Designing an antibody against a pyrimidine/purine nucleoside phosphorylase

The starting design is an antibody Fv set against a strand-rich face of pyrimidine/purine nucleoside phosphorylase from Gallionella sp. All structures here are models, and all effects on binding are predicted from them rather than measured.

Target: MSDKFENVSVGKIANVFFDGKCVSHSVYFADGTRKTCGVIMPNSQLNFEVGVPELMEITGGTCQVKIKGESAFKTYTAGTSFKVAENSSFDIHAGADAVNYVCSFG

Starting design: VH: EVQLVESGGGLVQPGRSLTLSCGASGFTFSNHEMHWVRQAPGKGLEWVSGISSEGGYTGYADSVKGRFIISRDNAKNSLYLHMRSLTAEDTALYYCAKVSTNSPGQPGGIGYWGQGTLVTVSS VL: QSVLTQPPSVSAAPGQKVAISCSGSTSIVDDNLISWYQQFPGTAPKLLLYDNNLRPSGIPDRFSGSKSGTSATLGITGLQTGDEAVYFCSTWDKRRNVGLFGGGTKLTVL

Co-folded model of the target and the binder:
């Protein structure tokens, strides 16, 4: 996949989570869909609760992820992804490098 | 199950102070921003204040800025609203409120509300 | 008082459709995400939609949301008498770090 979105609108004001440990911007596509493009700061250990299903695509860095109901953390690097079911959650741990991601909904 | 239990409401004279409390259970309190929302009798909803998950960021409605202070104690799973210089316009049912999700995509809406605690400011 | 403007009331017959608008400035409505709440007398509000059009678990698909420019819309199809309630729009004004509610719209089903 390209590292660039083409022909999109971007929300100018960031979404900020965990007192700044995760920051994203909404990206709006011509077909009416929305994604977010964001970063998890180094040395962060975060838990996210999701409503609708989400796809997390890792675009930079390396993280460890444990989805609710799974027994162990798995490693995700740039070019890999994981899906979180509706009304579920996941733990995501960033090491020494920031983790970049794209989140899709539905 | 998520539970939010407000307390500390009551009848108070104008100009006095009051502190509201909200005990939270059934979720990891420190993962979530928290809010106070009020509703005057027979009136609409008014967002009062919000606080980030670790307390580094706070926000206040213009109607209460400078008079109210939101705080939290994550070790006690507790949210507070410290209200000073109360006026009749502060009379309302005060809800403790939790956003449903903290998805990496966006903050969600307020999916969980307490029962509310009534504050009546009257001479 | 309210930065988000809603009609004070709307009405329609059972089985019909209704649309409830929520409007404001570009910096309030266009730039931010809209949530919708339903409130019956004597109860706490119930979240119907968040992030413009996302439905929490348990909300039927006859409730829908959309946003175009400075106006957001809650759509309700297949109206039922049990839908009679007050509906609020809400947003997070990220520029001012404040939450906002519209004034509410009373839906009458006749």
């Amino acid at each position: 996949m390209s590292d660039k979105f083409e022909n999109v609108s971007v929300g100018k004001i960031a979404n900020v989570f965990f007192d700044g440990k995760c920051v994203s911007h909404s990206v709006y596509f011509a077909d009416g869909t929305r994604k977010t493009c964001g970063v998890i700061m180094p040395n962060s250990q975060l838990n996210f609760e999701v409503g609708v299903p989400e796809l997390m695509e890792i675009t930079g860095g390396t993280c460890q992820v444990k989805i609710k109901g799974e027994s162990a953390f798995k490693t995700y690097t740039a070019g890999t992804s994981f899906k979180v079911a509706e009304n579920s959650s996941f733990d995501i741990h960033a090491g020494a490098d920031a983790v970049n991601y794209v989140c899709s909904f539905g | 199950e998520v539970q939010l239990v407000e307390s500390g409401g009551g009848l108070v004279q104008p100009g006095r102070s009051l502190t509201l409390s909200c005990g939270a259970s059934g979720f990891t309190f420190s993962n979530h921003e928290m809010h106070w929302v009020r509703q005057a009798p027979g009136k609409g909803l008014e967002w009062v204040s919000g606080i980030s998950s670790e307390g580094g960021y706070t926000g206040y409605a213009d109607s209460v800025k400078g008079r109210f202070i939101i705080s939290r104690d994550n070790a006690k799973n507790s949210l507070y609203l410290h209200m000073r210089s109360l006026t009749a316009e502060d009379t309302a049912l005060y809800y403790c409120a939790k956003v449903s999700t903290n998805s990496p995509g966006q903050p969600g809406g307020i999916g969980y509300w307490g029962q509310g605690t009534l504050v009546t400011v009257s001479s | 008082q309210s930065v988000l403007t809603q009609p004070p009331s709307v009405s329609a017959a059972p089985g019909q459709k209704v649309a409830i608008s929520c409007s404001g400035s570009t910096s309030i409505v266009d730039d931010n995400l809209i949530s919708w709440y339903q409130q019956f007398p004597g109860t706490a509000p119930k979240l119907l939609l968040y992030d413009n059009n996302l439905r929490p678990s348990g909300i039927p698909d006859r409730f829908s949301g959309s946003k175009s420019g400075t106006s957001a819309t809650l759509g309700i199809t297949g109206l039922q008498t049990g839908d009679e309630a007050v509906y609020f729009c809400s947003t997070w004004d990220k520029r001012r770090n404040v939450g906002l509610f519209g004034g509410g719209t009373k839906l009458t089903v006749l």

Numbering is sequential along each chain. Heavy CDR-H2 gathers hydrogen bonds around Asp19, in a target loop. Heavy CDR-H3 runs alongside target Glu49 and sets its Pro104 against target Phe48, Met56, Phe90 and Tyr101. The light chain meets target Ile13, Asn15, Arg34 and Val52. Each variant is made from the best design so far, called the reference, and compared with it.

Q: What does heavy Tyr57Asn do?

A: The prediction is essentially unchanged, so the reference stays. The tyrosine rests against target Asp19, whereas the smaller asparagine only grazes it, suggesting that this ring contact contributes little.

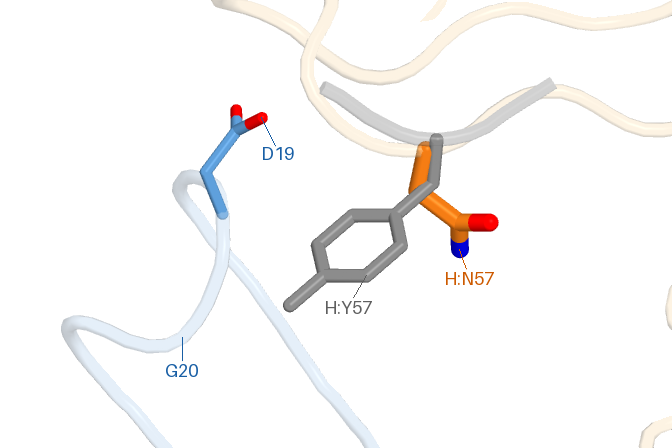
Heavy Tyr57Asn near target Asp19 and Gly20, with the old side chain gray, the new one orange and target residues blue. Here and below, any dashes link polar atoms that lie close in one sampled model; only those that persist from model to model count as bonds in the text.

Q: How does heavy Thr101Asn with light Lys94Thr fare?

A: It comes out behind in the prediction and is dropped. Heavy Thr101 lies against target Glu49 and Val50, while the more polar asparagine hardly reaches Glu49. Light Thr94 still touches target Ile13 but lacks the long lysine's hydrogen bonds to that residue's backbone and to Asn15. Either loss could be responsible.

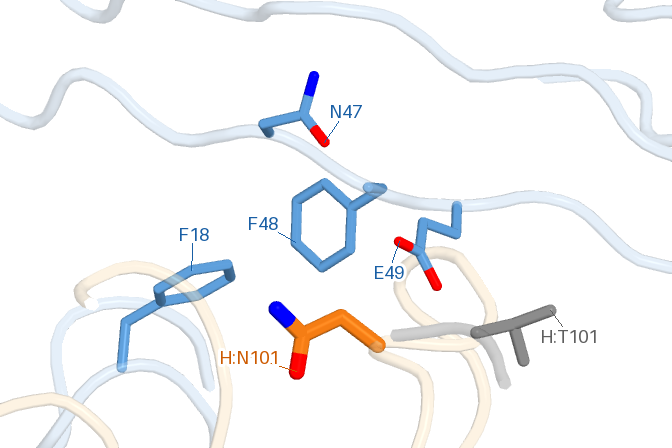
Heavy Thr101Asn with target Phe18, Asn47, Phe48 and Glu49, the old binder laid onto the new pose.

Q: What follows from light Ser57Ala?

A: The computed effect is neutral, and the edit is not kept. Both side chains merely brush target Asn87, so the hydroxyl seems to have little to do here.

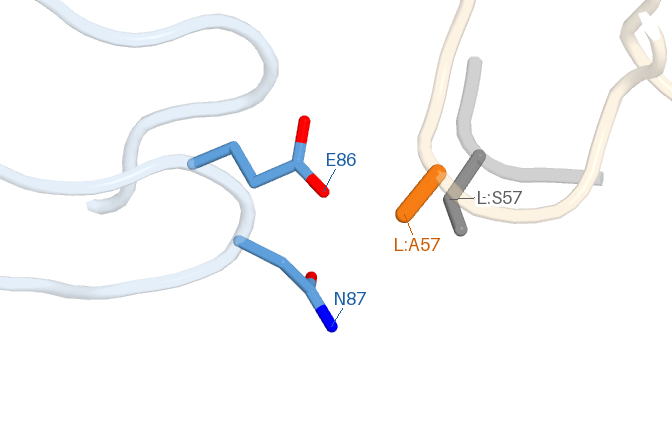
Light Ser57Ala beside target Glu86 and Asn87.

Q: What is the effect of heavy Ser53Thr/Gly56Ser/Thr101Phe?

A: The predicted effect is positive, and this becomes the reference. Heavy Thr53 preserves the serine's hydrogen bonds to target Asp19. Heavy Ser56 adds a side-chain bond to that carboxylate, which glycine cannot offer. Heavy Phe101 lies over target Val50 and Gly51, where the threonine met Glu49 and Val50. The added hydroxyl and the broad ring are both plausible contributors, but their shares cannot be separated.

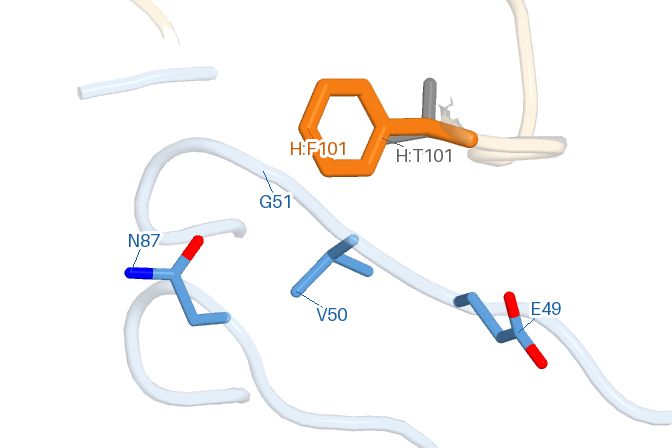
Heavy Thr101Phe with target Glu49, Val50, Gly51 and Asn87.

Q: How does heavy Asn102His/Gln106Tyr/Pro107Ile compare?

A: It comes out level in the prediction, leaving the reference in place. Heavy His102 keeps the backbone pairing with target Glu49 and touches Phe18, but gives up the asparagine's other bonds and its contact with Phe48. Heavy Tyr106 trades a hydrogen bond to target Arg34 for contact with Phe105, and heavy Ile107 meets target Phe17 as the proline did. New nonpolar contacts may offset the lost polar ones.

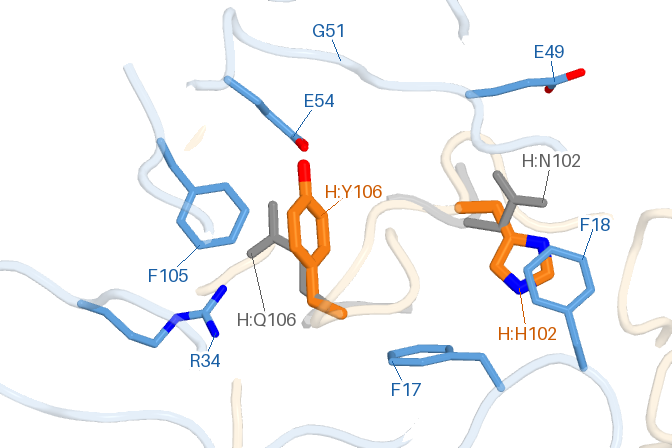
Heavy Asn102His/Gln106Tyr among target Phe17, Phe18, Arg34, Glu49 and Phe105.

Q: What happens with heavy Ser52Leu/Glu54Ser plus light Leu33Pro?

A: The result is a large predicted loss, and the variant is discarded. Leucine cannot make heavy Ser52's hydrogen bond to target Asp19, and heavy Gly55 and Ser56 lose their bonds to it too, although the new heavy Ser54 adds one. Light Pro33 gives up the leucine's contact with target Arg34. Disruption around Asp19 is a likely cause, though no edit is isolated.

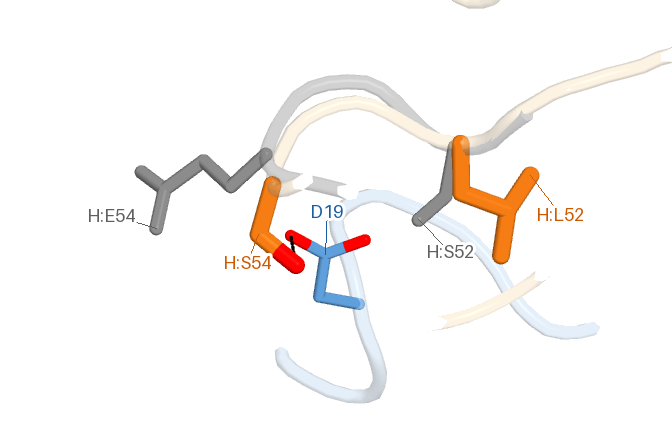
Heavy Ser52Leu/Glu54Ser around target Asp19.

Q: Where does heavy Thr53Ser/Tyr57Arg/Phe101Leu land?

A: It is computed to be unfavorable and is not carried forward. Heavy Ser53 retains the bonds to target Asp19, while heavy Arg57 sits more loosely there than the tyrosine. Heavy Leu101 only skims target Val50 and Gly51, which the ring covered, and nearby hydrogen bonds to target Asn47 and Glu49 disappear. Leucine may be a poor substitute for a flat ring here.

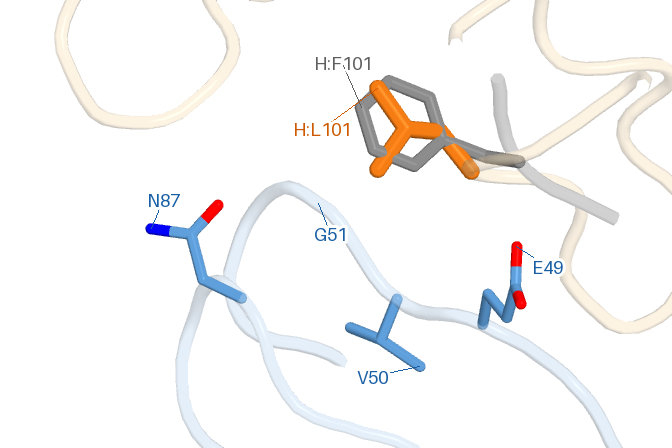
Heavy Phe101Leu with target Glu49, Val50, Gly51 and Asn87.

Q: What about heavy Thr53Ile/Gly55Arg with light Asp51Phe?

A: This combination is expected to reduce affinity, so the reference stands. Heavy Ile53 gains contact with target Phe18 but has no hydroxyl for Asp19. Heavy Arg55 makes only the backbone bond that glycine already made. Light Phe51 replaces a salt bridge to target Arg34 with packing against Arg34 and Phe105. Bonds to target Asn47 and Glu49 also vanish, and the added nonpolar contact apparently fails to compensate.

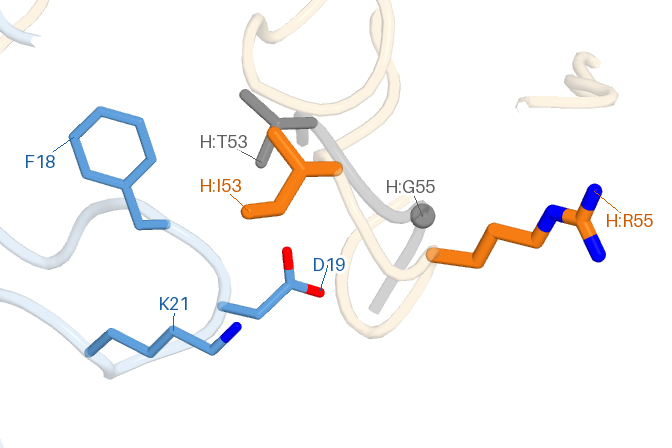
Heavy Thr53Ile/Gly55Arg near target Phe18, Asp19 and Lys21.

Q: What comes of heavy His32Tyr/Thr53Ser/Gln106Gly?

A: There is no clear predicted change, and the edits are left behind. Heavy Tyr32 bonds to target Glu49 as the histidine did, and heavy Ser53 holds Asp19 as the threonine did. Heavy Gly106 loses the glutamine's bond to target Arg34, which again looks dispensable.

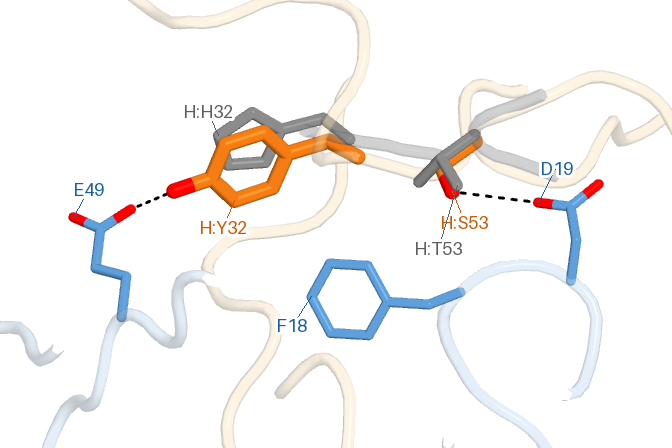
Heavy His32Tyr/Thr53Ser with target Phe18, Asp19 and Glu49.

Q: What does heavy Tyr57Arg do alone?

A: Its computed effect is neutral, so the reference is unchanged. Contact moves from target Asp19 to Val16, and no salt bridge appears. Since heavy Thr53Ser was also part of a neutral variant, Phe101Leu becomes the main suspect in the earlier loss involving all three.

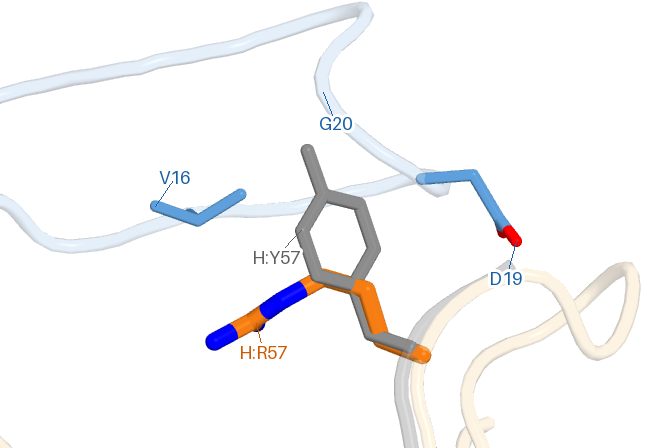
Heavy Tyr57Arg near target Val16, Asp19 and Gly20.

Q: And heavy Tyr57Arg together with light Leu54Tyr?

A: The pair comes out ahead in the prediction and becomes the reference. Heavy Arg57 again leaves target Asp19 for Val16. Light Tyr54 lies against target Val52, as the leucine did, while light Asp51 loses its salt bridge to target Arg34. Because the arginine alone was neutral, the tyrosine probably supplies the gain, perhaps through its broader surface, but the contacts do not show why.

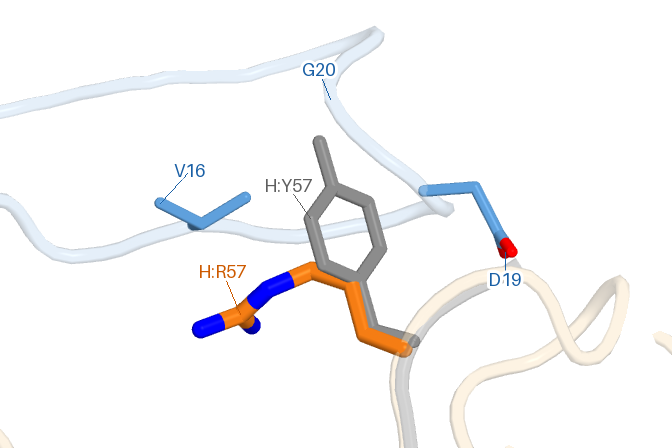
Heavy Tyr57Arg in this variant, with target Val16, Asp19 and Gly20.

Q: How does heavy Ser52Arg/Gly55Ala turn out?

A: The predicted effect is strongly negative, and neither edit is kept. Despite its complementary charge, heavy Arg52 loses the serine's bond to target Asp19 and only brushes Val16. Heavy Ala55 loses the glycine's backbone bond to Asp19, as does neighboring Thr53. This tight turn may have no room for arginine, or may need glycine's flexibility.

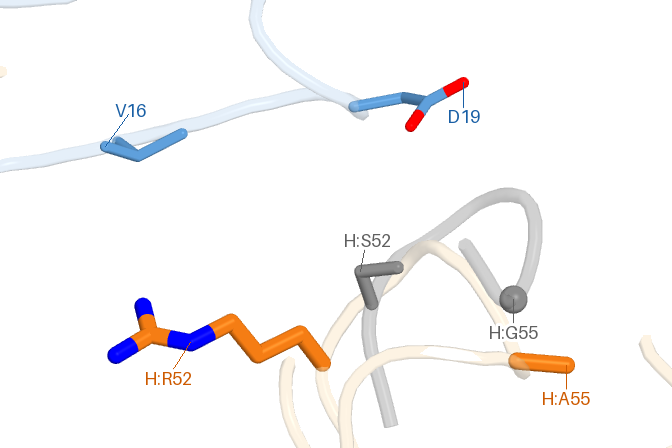
Heavy Ser52Arg/Gly55Ala with target Val16 and Asp19.

Q: What is the result of heavy Gly105Ala?

A: It is expected to enhance affinity, making it the new reference. The glycine hovers near several target residues without engaging them firmly. Alanine nestles against target Cys103 and Phe105, and its backbone bonds to target Arg34 and Glu54. Light Asp51 regains its salt bridge, while heavy Asn102 shifts from target Asn47, Phe48 and Glu49 to Phe17. The added methyl probably fills a small gap and steadies the loop.

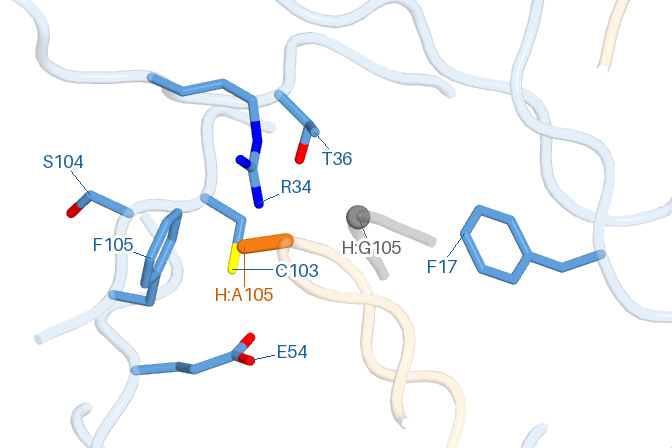
Heavy Gly105Ala among target Arg34, Thr36, Glu54, Cys103 and Phe105.

Q: What do heavy Glu33Gln/Ser56Asp/Phe101Ala bring?

A: They bring a large predicted loss and are set aside. Heavy Asp56 replaces the serine's hydrogen bonds with a negative charge beside target Asp19, which should repel it. Heavy Ala101 reaches only target Val50, where the ring in this reference spans Glu49 to Gly51. Heavy Gln33 loses just a faint touch on target Val16, so the other edits seem likelier causes.

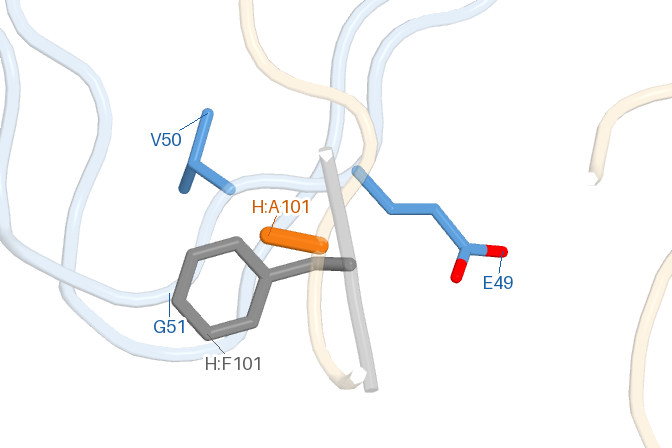
Heavy Phe101Ala with target Glu49, Val50 and Gly51.

Q: How does heavy Ser56Gly/Phe101Ile do?

A: It falls far behind in the prediction, and the reference holds. Heavy Gly56 keeps a backbone bond to target Asp19 but loses the hydroxyl's bond, and heavy Gly55 lets go as well. Heavy Ile101 contacts only target Val50, missing Glu49 and Gly51. Even without charge repulsion, removing the hydroxyl and the ring together appears costly.

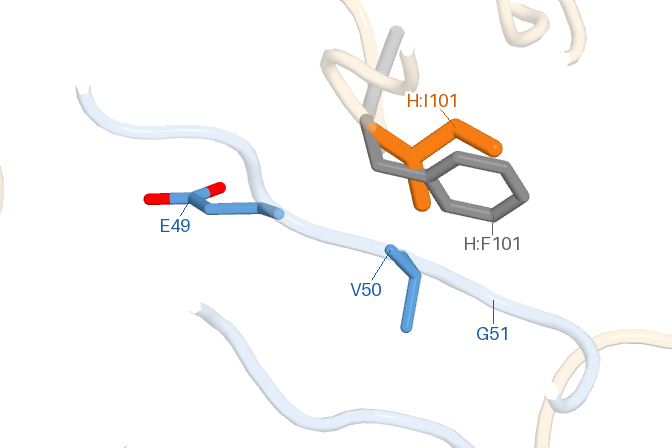
Heavy Ser56Gly/Phe101Ile's position 101 edit with target Glu49, Val50 and Gly51.

The best design carries heavy Ser53Thr/Gly56Ser/Tyr57Arg/Thr101Phe/Gly105Ala and light Leu54Tyr. It shows a large predicted gain over the start, and its interface is modelled with confidence.

Final design: VH: EVQLVESGGGLVQPGRSLTLSCGASGFTFSNHEMHWVRQAPGKGLEWVSGISTEGSRTGYADSVKGRFIISRDNAKNSLYLHMRSLTAEDTALYYCAKVSFNSPAQPGGIGYWGQGTLVTVSS VL: QSVLTQPPSVSAAPGQKVAISCSGSTSIVDDNLISWYQQFPGTAPKLLLYDNNYRPSGIPDRFSGSKSGTSATLGITGLQTGDEAVYFCSTWDKRRNVGLFGGGTKLTVL

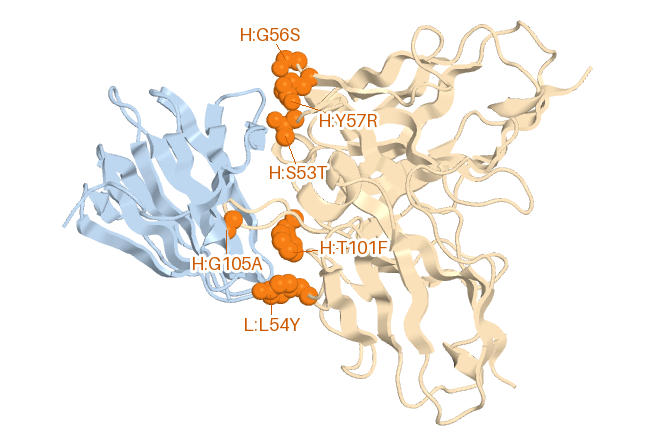
The final complex, with the target pale blue, the binder pale orange and side chains that differ from the start as orange spheres.

Around target Asp19, the predictions favor a compact turn rich in hydrogen-bond donors: serine at heavy 52 and 56, serine or threonine at heavy 53, and glycine at heavy 55. Heavy 57 is tolerant, accepting tyrosine, asparagine or arginine.

In CDR-H3, they favor phenylalanine at heavy 101 over target Val50 and Gly51, and alanine at heavy 105 against target Cys103 and Phe105. Between these, heavy Pro104 occupies a hydrophobic patch, though it is never varied. On the light chain, tyrosine is favored at 54 beside target Val52, and the best design retains Leu33 and Asp51 at target Arg34 and Lys94 at target Asn15.

The changes to avoid, each seen only in combination with others, are bulk at heavy 52, loss of the hydroxyl at heavy 53 or 56, an acid at heavy 56, and a nonaromatic replacement for heavy Phe101.